# Computed mutational analysis of a three-helix minibinder against an AHH domain-containing protein

The target was an AHH domain-containing protein from Sphingomonas lacunae, possibly one domain of the full sequence. The binder was a 67-residue minibinder. No laboratory measurement was made: the structures were computed, and each effect was called from a structure prediction model's own judgment of the interface.

Target sequence: MVRRASRGPDVIAPAKTGYQHHHLLPLALARRAQIAQFLASLGPVGFRLTDRQANCLWLPAEERLAWRTGSALHRGPHPRYTEVVAARVERIRSGGQGLSASQRELLALRRLCRLQRVLAHILSGAGPRLVQLNRRDPLRLFQDYSQLDAAIGALHGVNLPVSADG

Starting binder sequence: MSLRELVEAIESPAVRAYLESLYRQFEREARSGRFSPGELAIREEKLRRHFAFMGRMAREEAELQAA

In silico complex, binder last:
């Protein structure tokens, strides 16, 4: 049974050789005042950026392992990924026009969960092209977020161009 | 189960158009000669999983907006 609201020390947390925990919605989002306030407002309904079951994905930290598994390489800072995610969280924050406050909260929570699911799907290599997270990745040619953006946009009724190259 | 069947099942125009563009891109790659049959099979299976996933997400989004 997994505790959802908090995580204690990682004394017995499983380690995965050659992998790192990636926060799907990056913790750096909390540095953006409006987003931080928004996410904090969802705390009473159970949303936490630190929820490992909802917001973490094991991603390879070694190039050979990333290539073999088809997953995104997680090694170091990913500021462009954070920018893309921040824009999507901002759309969720500002959405729900015409709904009551409680209805907007439930919609926002559901859409954040959906965003986490889309991110996990694409970063795990299930998308049409390999996606790389880090700008200092030796395979920088694969840091094309247009396909991630296009997938998220299409779910919200917006068709964004995708790169022809992977 | 096929890529075409998965796209045809999509009711959202934006999601369908997005998936159709990916399908056409895959067809061009398949005709290009740049990939072995094994590589194409892997790419096709990844696209099938992606199409199925996007279809599920689109259906859930429509249900959320209808509520």
């Amino acid at each position: 049974m997994v505790r959802r609201a908090s995580r204690g020390p990682d004394v017995i947390a499983p380690a995965k050789t050659g992998y790192q925990h990636h926060h799907l919605l990056p913790l750096a989002l909390a540095r953006r005042a409006q987003i931080a306030q928004f996410l904090a407002s969802l705390g009473p309904v159970g949303f936490r950026l630190t929820d490992r079951q909802a917001n973490c994905l094991w991603l390879p930290a070694e190039e050979r392992l990333a290539w073999r598994t088809g997953s995104a390489l997680h090694r170091g800072p990913h500021p462009r990924y954070t920018e893309v995610v921040a824009a999507r969280v901002e759309r969720i924050r500002s959405g729900g026009q015409g709904l009551s406050a409680s209805q907007r909260e439930l919609l926002a929570l559901r859409r954040l969960c959906r965003l986490q699911r889309v991110l996990a799907h694409i970063l795990s290599g299930a998308g049409p092209r390999l996606v790389q997270l880090n700008r200092r990745d030796p395979l920088r040619l694969f840091q094309d977020y247009s396909q991630l953006d296009a997938a998220i946009g299409a779910l919200h009724g917006v068709n964004l161009p995708v790169s022809a190259d992977g | 189960m096929s890529l075409r069947e998965l796209v045809e099942a999509i009711e959202s125009p934006a999601v369908r158009a997005y998936l159709e563009s990916l399908y056409r891109q895959f067809e061009r790659e398949a005709r290009s000669g740049r990939f072995s049959p094994g590589e194409l099979a892997i790419r096709e299976e990844k696209l099938r999983r992606h199409f199925a996933f996007m279809g599920r997400m689109a259906r859930e989004e429509a249900e959320l907006q209808a509520a």

The modelled site on the target combined a basic helical surface (R110, R111, R114, R117), a small, largely nonpolar helical patch (A150, A151, A154, L155) and a loop running from G125 to P128. Binder helices 2 and 3 supplied the contacts. On helix 2, A14, V15 and Y18 lay against the alanine-rich patch, and L22 reached P128. On helix 3, K46, L47 and H50 met the loop, F53 and M54 filled nonpolar ground, and E60 and E61 faced the arginines. Each mutant below was compared with the incumbent, the best design at that point.

## 1. Mutant Q25->K

Q25, on binder helix 2, made only slight contact with target R129. The change to lysine added a positive charge near the edge of the interface. It was predicted to be neutral, and the incumbent was retained. K25 formed a salt bridge with target D165 but also sat close to the like-charged R129, so attraction and repulsion may have roughly cancelled.

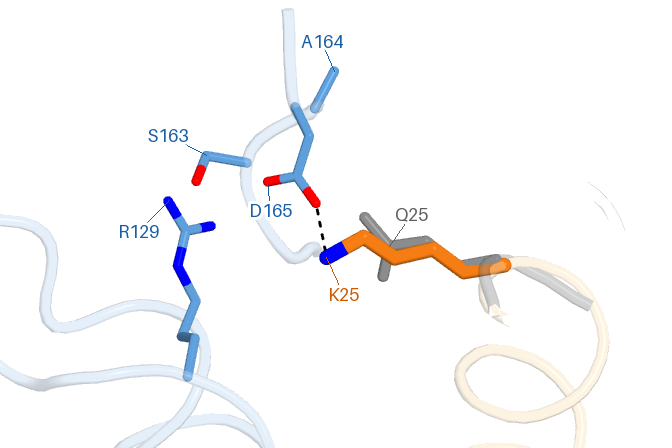
Close-up of Q25->K, with the old side chain in gray, the new one in orange and target residues R129, S163, A164 and D165 in blue. These views use one predicted model apiece and draw its polar contacts as dashes; some don't hold up in repeat predictions, and the text doesn't count them.

## 2. Mutant K46->H

K46, at the start of the helix 3 contact surface, used its side chain to hydrogen-bond to the backbone of target G125. The change replaced this long, charged side chain with a shorter ring. Predicted affinity decreased, and the incumbent stayed in place. H46 kept only slight contact with G125, A126 and G127. The lost hydrogen bond may have contributed, though the contacts alone do not prove it.

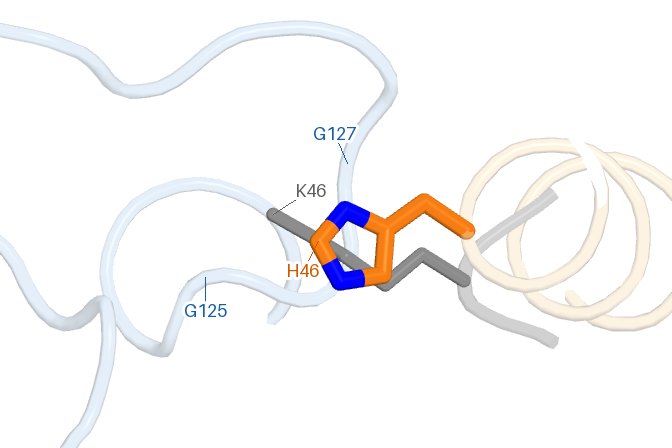
Close-up of K46->H, with target residues G125 and G127.

## 3. Mutant K46->T, A58->M, E61->F

Three changes were made on helix 3. K46 bonded to the G125 backbone, A58 lightly touched target L155, and E61 formed salt bridges with R111 and R114. The combination was predicted to be deleterious, so the incumbent was kept. T46 lay against A126, M58 against V158, and F61 against R114 and N159. The binder also shifted, and A14 lost its contacts with A154, G157 and N159. Replacing an acid that faced two arginines with an uncharged ring is one plausible cause, but the three effects cannot be separated.

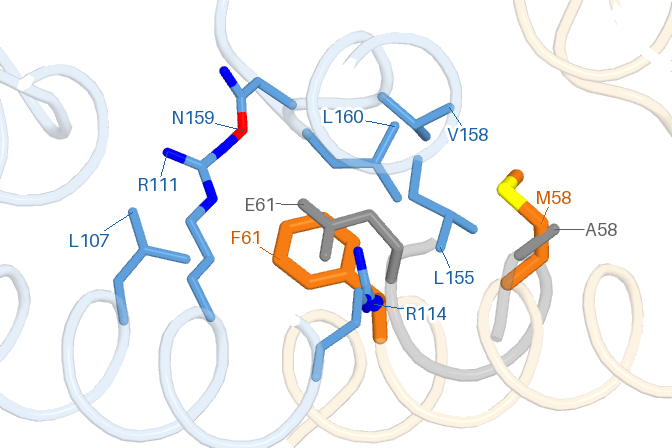
Close-up of E61->F and A58->M, with target residues L107, R111, R114, L155, V158, N159 and L160.

## 4. Mutant R43->H, F53->A, E60->P

R43 had no steady contact with the target. F53 packed against V118 and H121, while E60 formed salt bridges with R114 and R117. All three positions were on helix 3. Predicted affinity fell sharply, and the incumbent was unchanged. The model gave no reliable placement for the mutant, so its new contacts could not be read. Proline tends to disrupt helices, which may have mattered, but so may the loss of the aromatic ring or the acid.

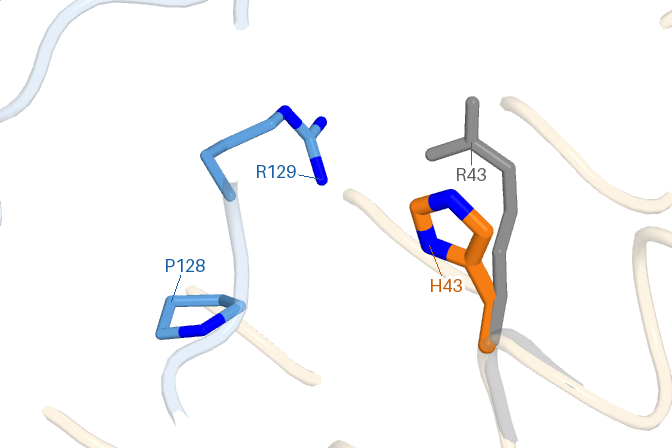
Close-up of R43->H, with the mutant laid onto the earlier design's pose and target residues P128 and R129.

## 5. Mutant F53->L

This change tested F53 alone, replacing the ring that packed against target V118 and H121 with a smaller, non-aromatic side chain. It was predicted to be strongly deleterious, and the incumbent remained. Again the binder could not be placed with confidence. Since leucine is also nonpolar, the result suggests that this position needed the size or aromatic character of phenylalanine, not merely a greasy side chain.

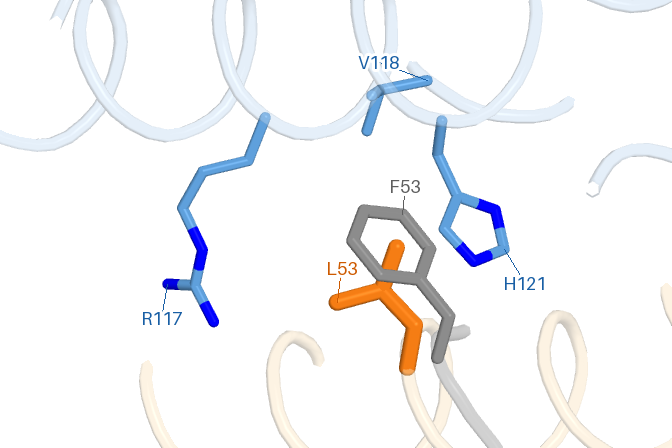
Close-up of F53->L, with target residues R117, V118 and H121.

## 6. Mutant H50->F

H50 hydrogen-bonded to target H121 and packed against G127 and P128 in the loop. The change kept an aromatic ring but removed its polar character. A decrease in predicted affinity followed, and the incumbent was retained. F50 still packed against H121, G127 and P128 and added I122, while Y18 gained a hydrogen bond to the Q147 backbone. A14, however, lost its contacts with G157 and N159. The likeliest local cost was the hydrogen bond to H121, which phenylalanine cannot make.

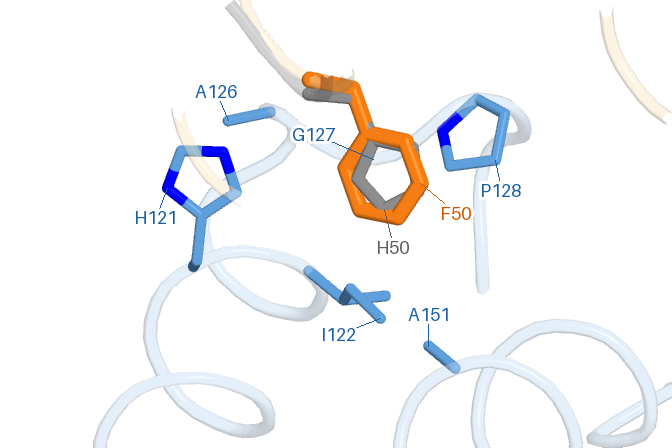
Close-up of H50->F, with target residues H121, I122, A126, G127, P128 and A151.

## 7. Mutant K46->N, E61->D

K46 again contributed its hydrogen bond to the G125 backbone, and E61 its salt bridges with R111 and R114. The second change shortened the acid without removing its charge. Together the changes were predicted to be neutral, and the incumbent was not replaced. N46 only grazed the loop, while D61 formed salt bridges with R110 and R114. Retained negative charge among the arginines may explain the tolerance. The result also showed that losing the K46 bond need not be costly in every combination.

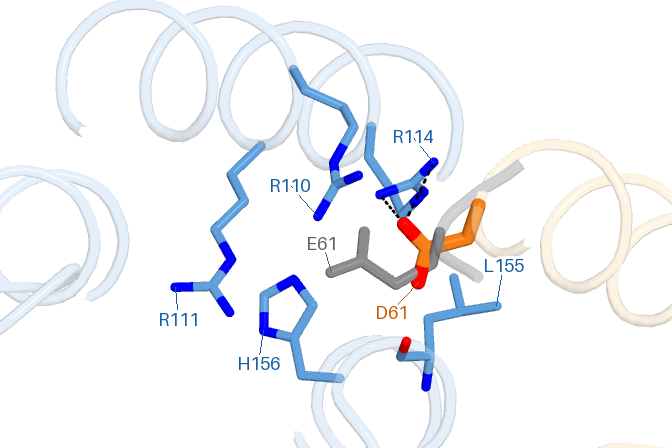
Close-up of E61->D, with target residues R110, R111, R114, L155 and H156.

## 8. Mutant L22->N

L22, on helix 2, packed against target P128. The change exchanged a nonpolar side chain for a polar one of similar size. Predicted affinity increased, and this mutant became the incumbent. N22 gave up P128 for a hydrogen bond to Q147. Y18 also hydrogen-bonded to Q147, and K46 packed against A126. A polar side chain probably suited the neighbouring glutamine better than leucine did.

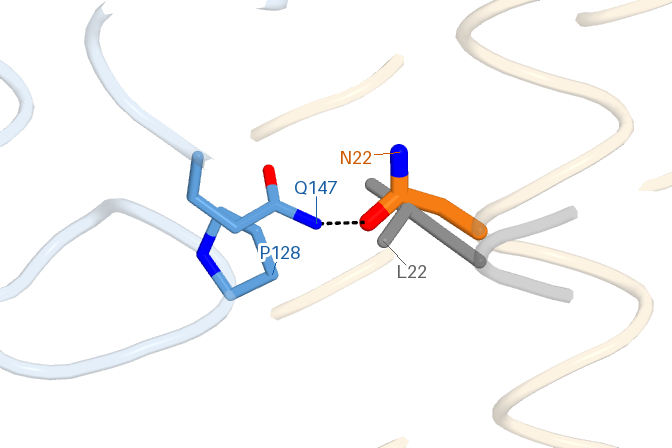
Close-up of L22->N, with target residues P128 and Q147.

## 9. Mutant A14->Y, R49->S, M54->V

In the new incumbent, A14 packed against A154 and G157, R49 made slight contact with H121, and M54 packed against A151 and L155. The combined changes were predicted to be deleterious, leaving the incumbent in place. Y14 reached G153, A154 and L160, V54 kept only L155, and S49 had no steady contact. The binder shifted, and both Y18 and N22 lost their hydrogen bonds to Q147. The bulk of tyrosine at a site that had held alanine may have forced the shift, but no single change can be blamed.

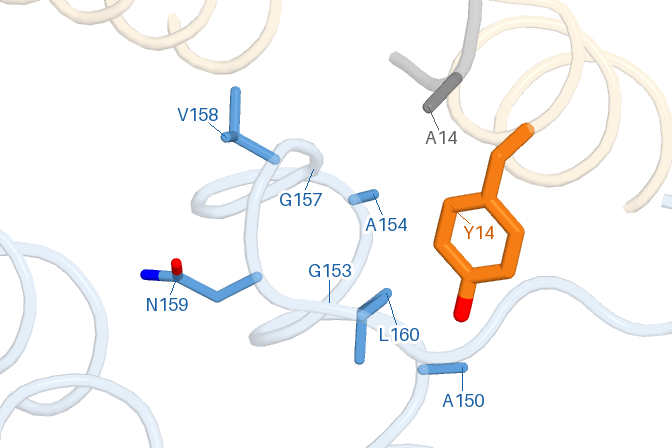
Close-up of A14->Y, with target residues A150, G153, A154, G157, V158, N159 and L160.

## 10. Mutant A14->T, H50->S, E61->D

A14 packed against A154 and G157. H50 bonded to H121 and packed against the loop, and E61 paired with R111 and R114. Predicted affinity dropped by a large margin, so the incumbent stood. No dependable binding pose emerged. Serine is much smaller than histidine and has no ring to cover G127 and P128, which may have contributed, but the changes were not tested separately here.

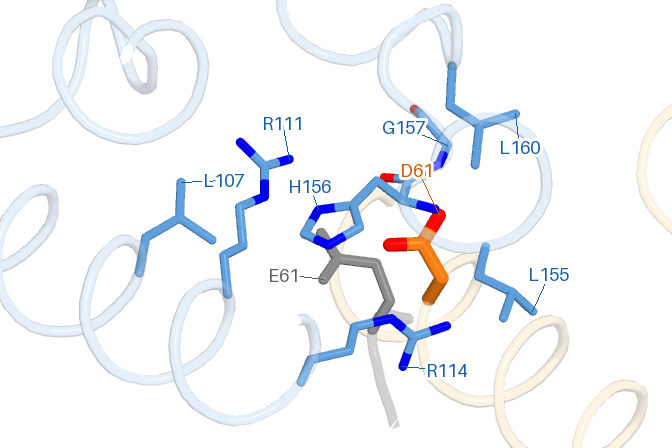
Close-up of E61->D, with target residues L107, R111, R114, L155, H156, G157 and L160.

## 11. Mutant A17->G, E61->Q

A17, on helix 2, lightly touched target N159, and E61 formed salt bridges with R111 and R114. The pair of changes was predicted to be strongly deleterious, and the incumbent was kept. Q61 still packed against R114 and hydrogen-bonded to it, but without a charge. G17 had no steady contact, K46 lost A126, and L64 lost L107. The missing negative charge is a plausible cause, as is glycine's tendency to loosen a helix.

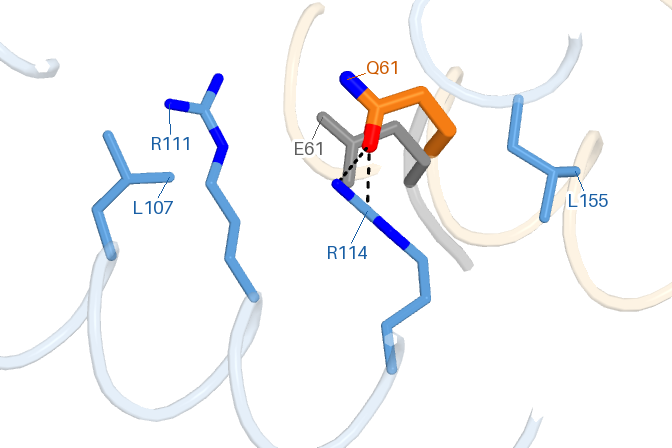
Close-up of E61->Q, with target residues L107, R111, R114 and L155.

## 12. Mutant E60->D

In this incumbent, E60 formed a salt bridge with target R117. The change kept the charge and shortened the side chain. Predicted affinity decreased, and the incumbent was unchanged. D60 still paired with R117, so the listed contacts do not explain the loss.

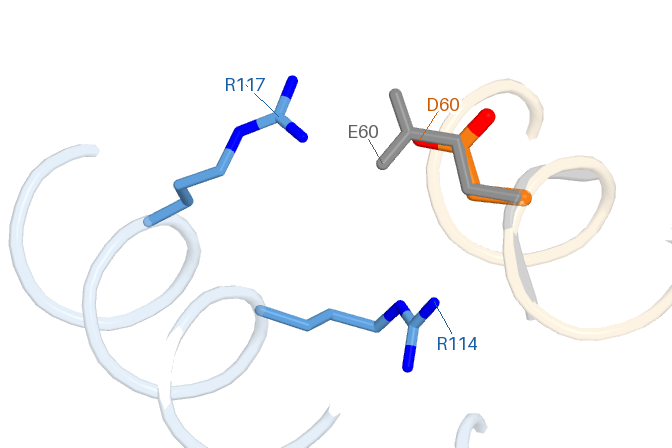
Close-up of E60->D, with target residues R114 and R117.

## 13. Mutant A14->L, H50->Q

A14 packed against A154 and G157, while H50 bonded to H121 and covered G127 and P128. The changes enlarged the first side chain and removed the ring from the second. A large decrease in predicted affinity resulted, and the incumbent was retained. The binder had no trustworthy placement. Glutamine is polar but not aromatic, so it may have been a poor substitute for histidine; the added bulk of L14 is an equally open explanation.

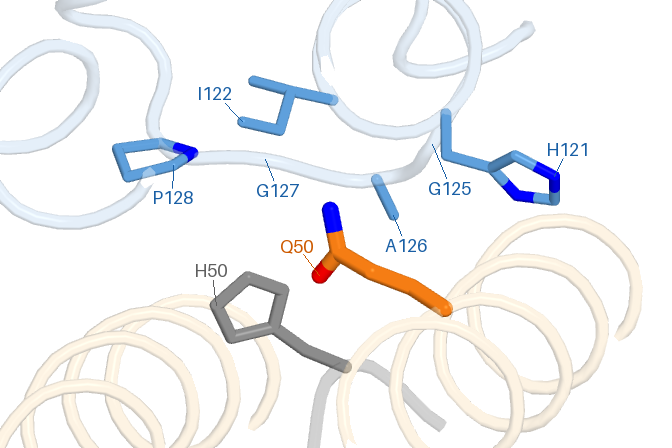
Close-up of H50->Q, with target residues H121, I122, G125, A126, G127 and P128.

## 14. Mutant V7->I, R48->A, M57->E

V7, on helix 1, and R48, on helix 3, had no steady contact with the target. M57 packed against R114, R117, V118 and L155. The combination was predicted to be beneficial, and it became the incumbent with all three changes. E57 formed salt bridges with R114 and R117, kept packing against R114 and L155, and made a backbone hydrogen bond to R114. N22 regained P128, although Y18 lost its bond to Q147. An acid beside two arginines is the most visible favorable feature, but the other two changes may have helped.

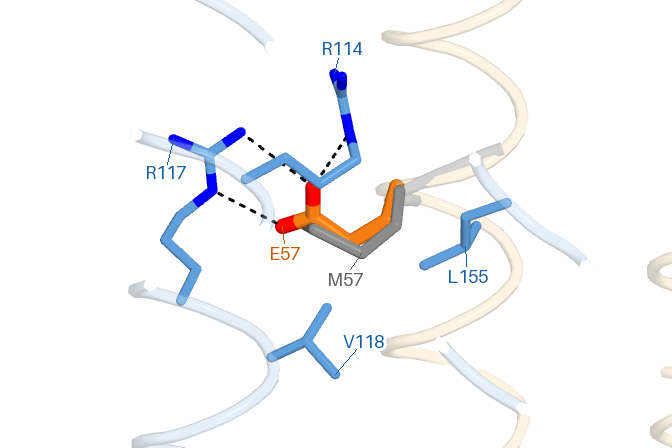
Close-up of M57->E, with target residues R114, R117, V118 and L155.

## 15. Mutant E63->A, Q65->R

E63 had no steady contact, and Q65 only brushed target R111. Both lay near the end of helix 3. The changes were predicted to be neutral, and the incumbent stayed. A63 still touched nothing steadily, while R65 came close to the like-charged R111. Any repulsion there was apparently too weak to matter, or was offset elsewhere.

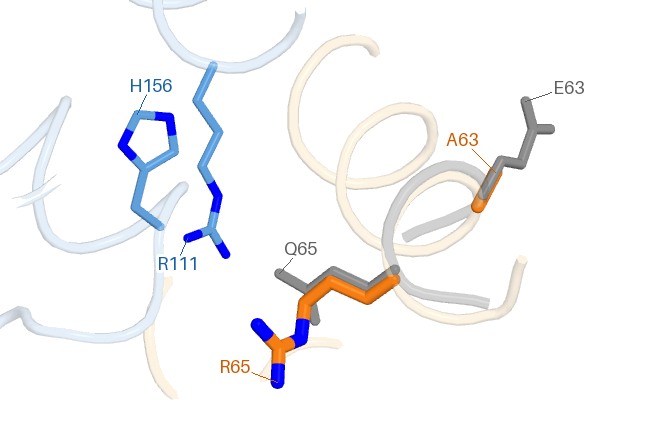
Close-up of Q65->R and E63->A, with target residues R111 and H156.

## 16. Mutant A14->E, E60->D

A14 now packed against A154 alone, and E60 formed salt bridges with R114 and R117. Predicted affinity increased, and this mutant became the incumbent. E14 still packed against A154, and D60 kept both salt bridges. Y18 regained its hydrogen bond to Q147, and E61 added packing against R114, while the E57 backbone bond to R114 disappeared. The restored Q147 bond may have helped, but the contacts do not show which change was responsible.

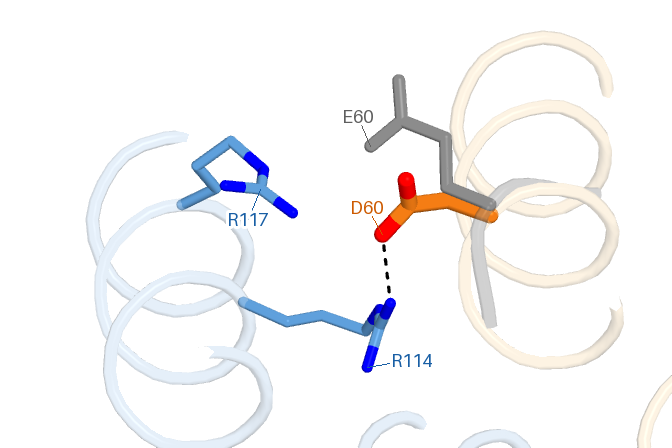
Close-up of E60->D, with target residues R114 and R117.

## 17. Mutant V15->I, L47->A, D60->E

V15 packed against A154 and L155, L47 against P128, and D60 paired with R114 and R117. The combination was predicted to be strongly deleterious, so the incumbent was retained. I15 and E60 kept the contacts of the residues they replaced, but A47 had no steady contact. Y18 also lost its bond to Q147 and its packing against A154. Alanine was probably too small to cover P128, although the other changes may have added to the loss.

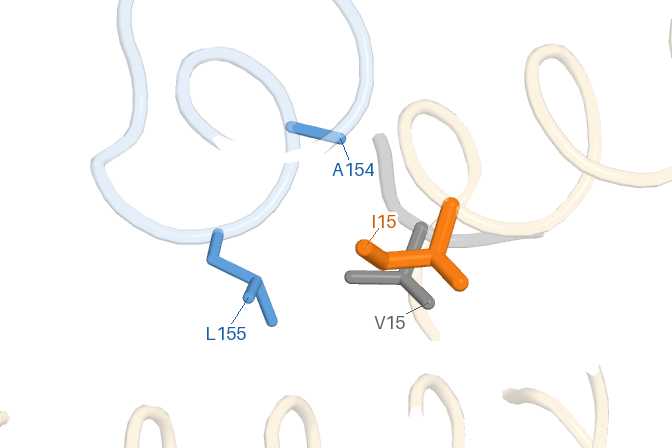
Close-up of V15->I, with target residues A154 and L155.

## Final design

The overall best was the mutant carrying A14->E and E60->D, built on the earlier V7->I, L22->N, R48->A and M57->E. Its predicted affinity was far above that of the starting design, and its interface was modelled with confidence.

Final binder sequence: MSLRELIEAIESPEVRAYLESNYRQFEREARSGRFSPGELAIREEKLARHFAFMGREARDEAELQAA

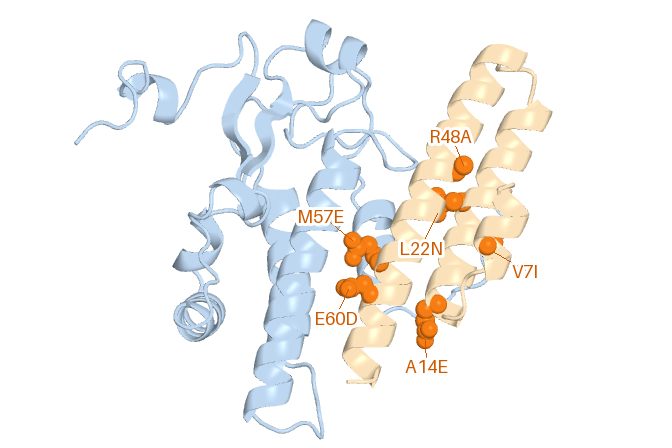
The whole final complex, with the target in pale blue, the binder in pale orange and the side chains that differ from the start as orange spheres.

## What this target wants from a binder

The predictions favored acids on helix 3 facing R110, R111, R114 and R117. At binder position 61, aspartate was tolerated in one pairing, whereas glutamine and phenylalanine appeared only in mutants that lost affinity. Glutamate at 57 arrived in a beneficial group. Position 60 depended on context: E60->D was unfavorable alone but part of a later improvement.

Phenylalanine at 53 had the clearest support, since leucine alone caused a large loss. Histidine at 50 was also favored: phenylalanine alone was worse, and serine and glutamine appeared only in failed combinations. Near Q147, asparagine at 22 was better than leucine. Leucine at 47 seemed worth keeping against P128, though its replacement was never isolated.

Lysine at 46 was preferable to histidine, but asparagine was tolerated alongside E61->D. At 14, glutamate belonged to a successful pair, while tyrosine, threonine and leucine occurred only in losing combinations. The predictions therefore advise against shrinking F53, stripping H50 of either its ring or its polarity, and removing negative charge opposite the arginines. Residues without steady contacts offered more freedom, as the neutral change at 63 suggested.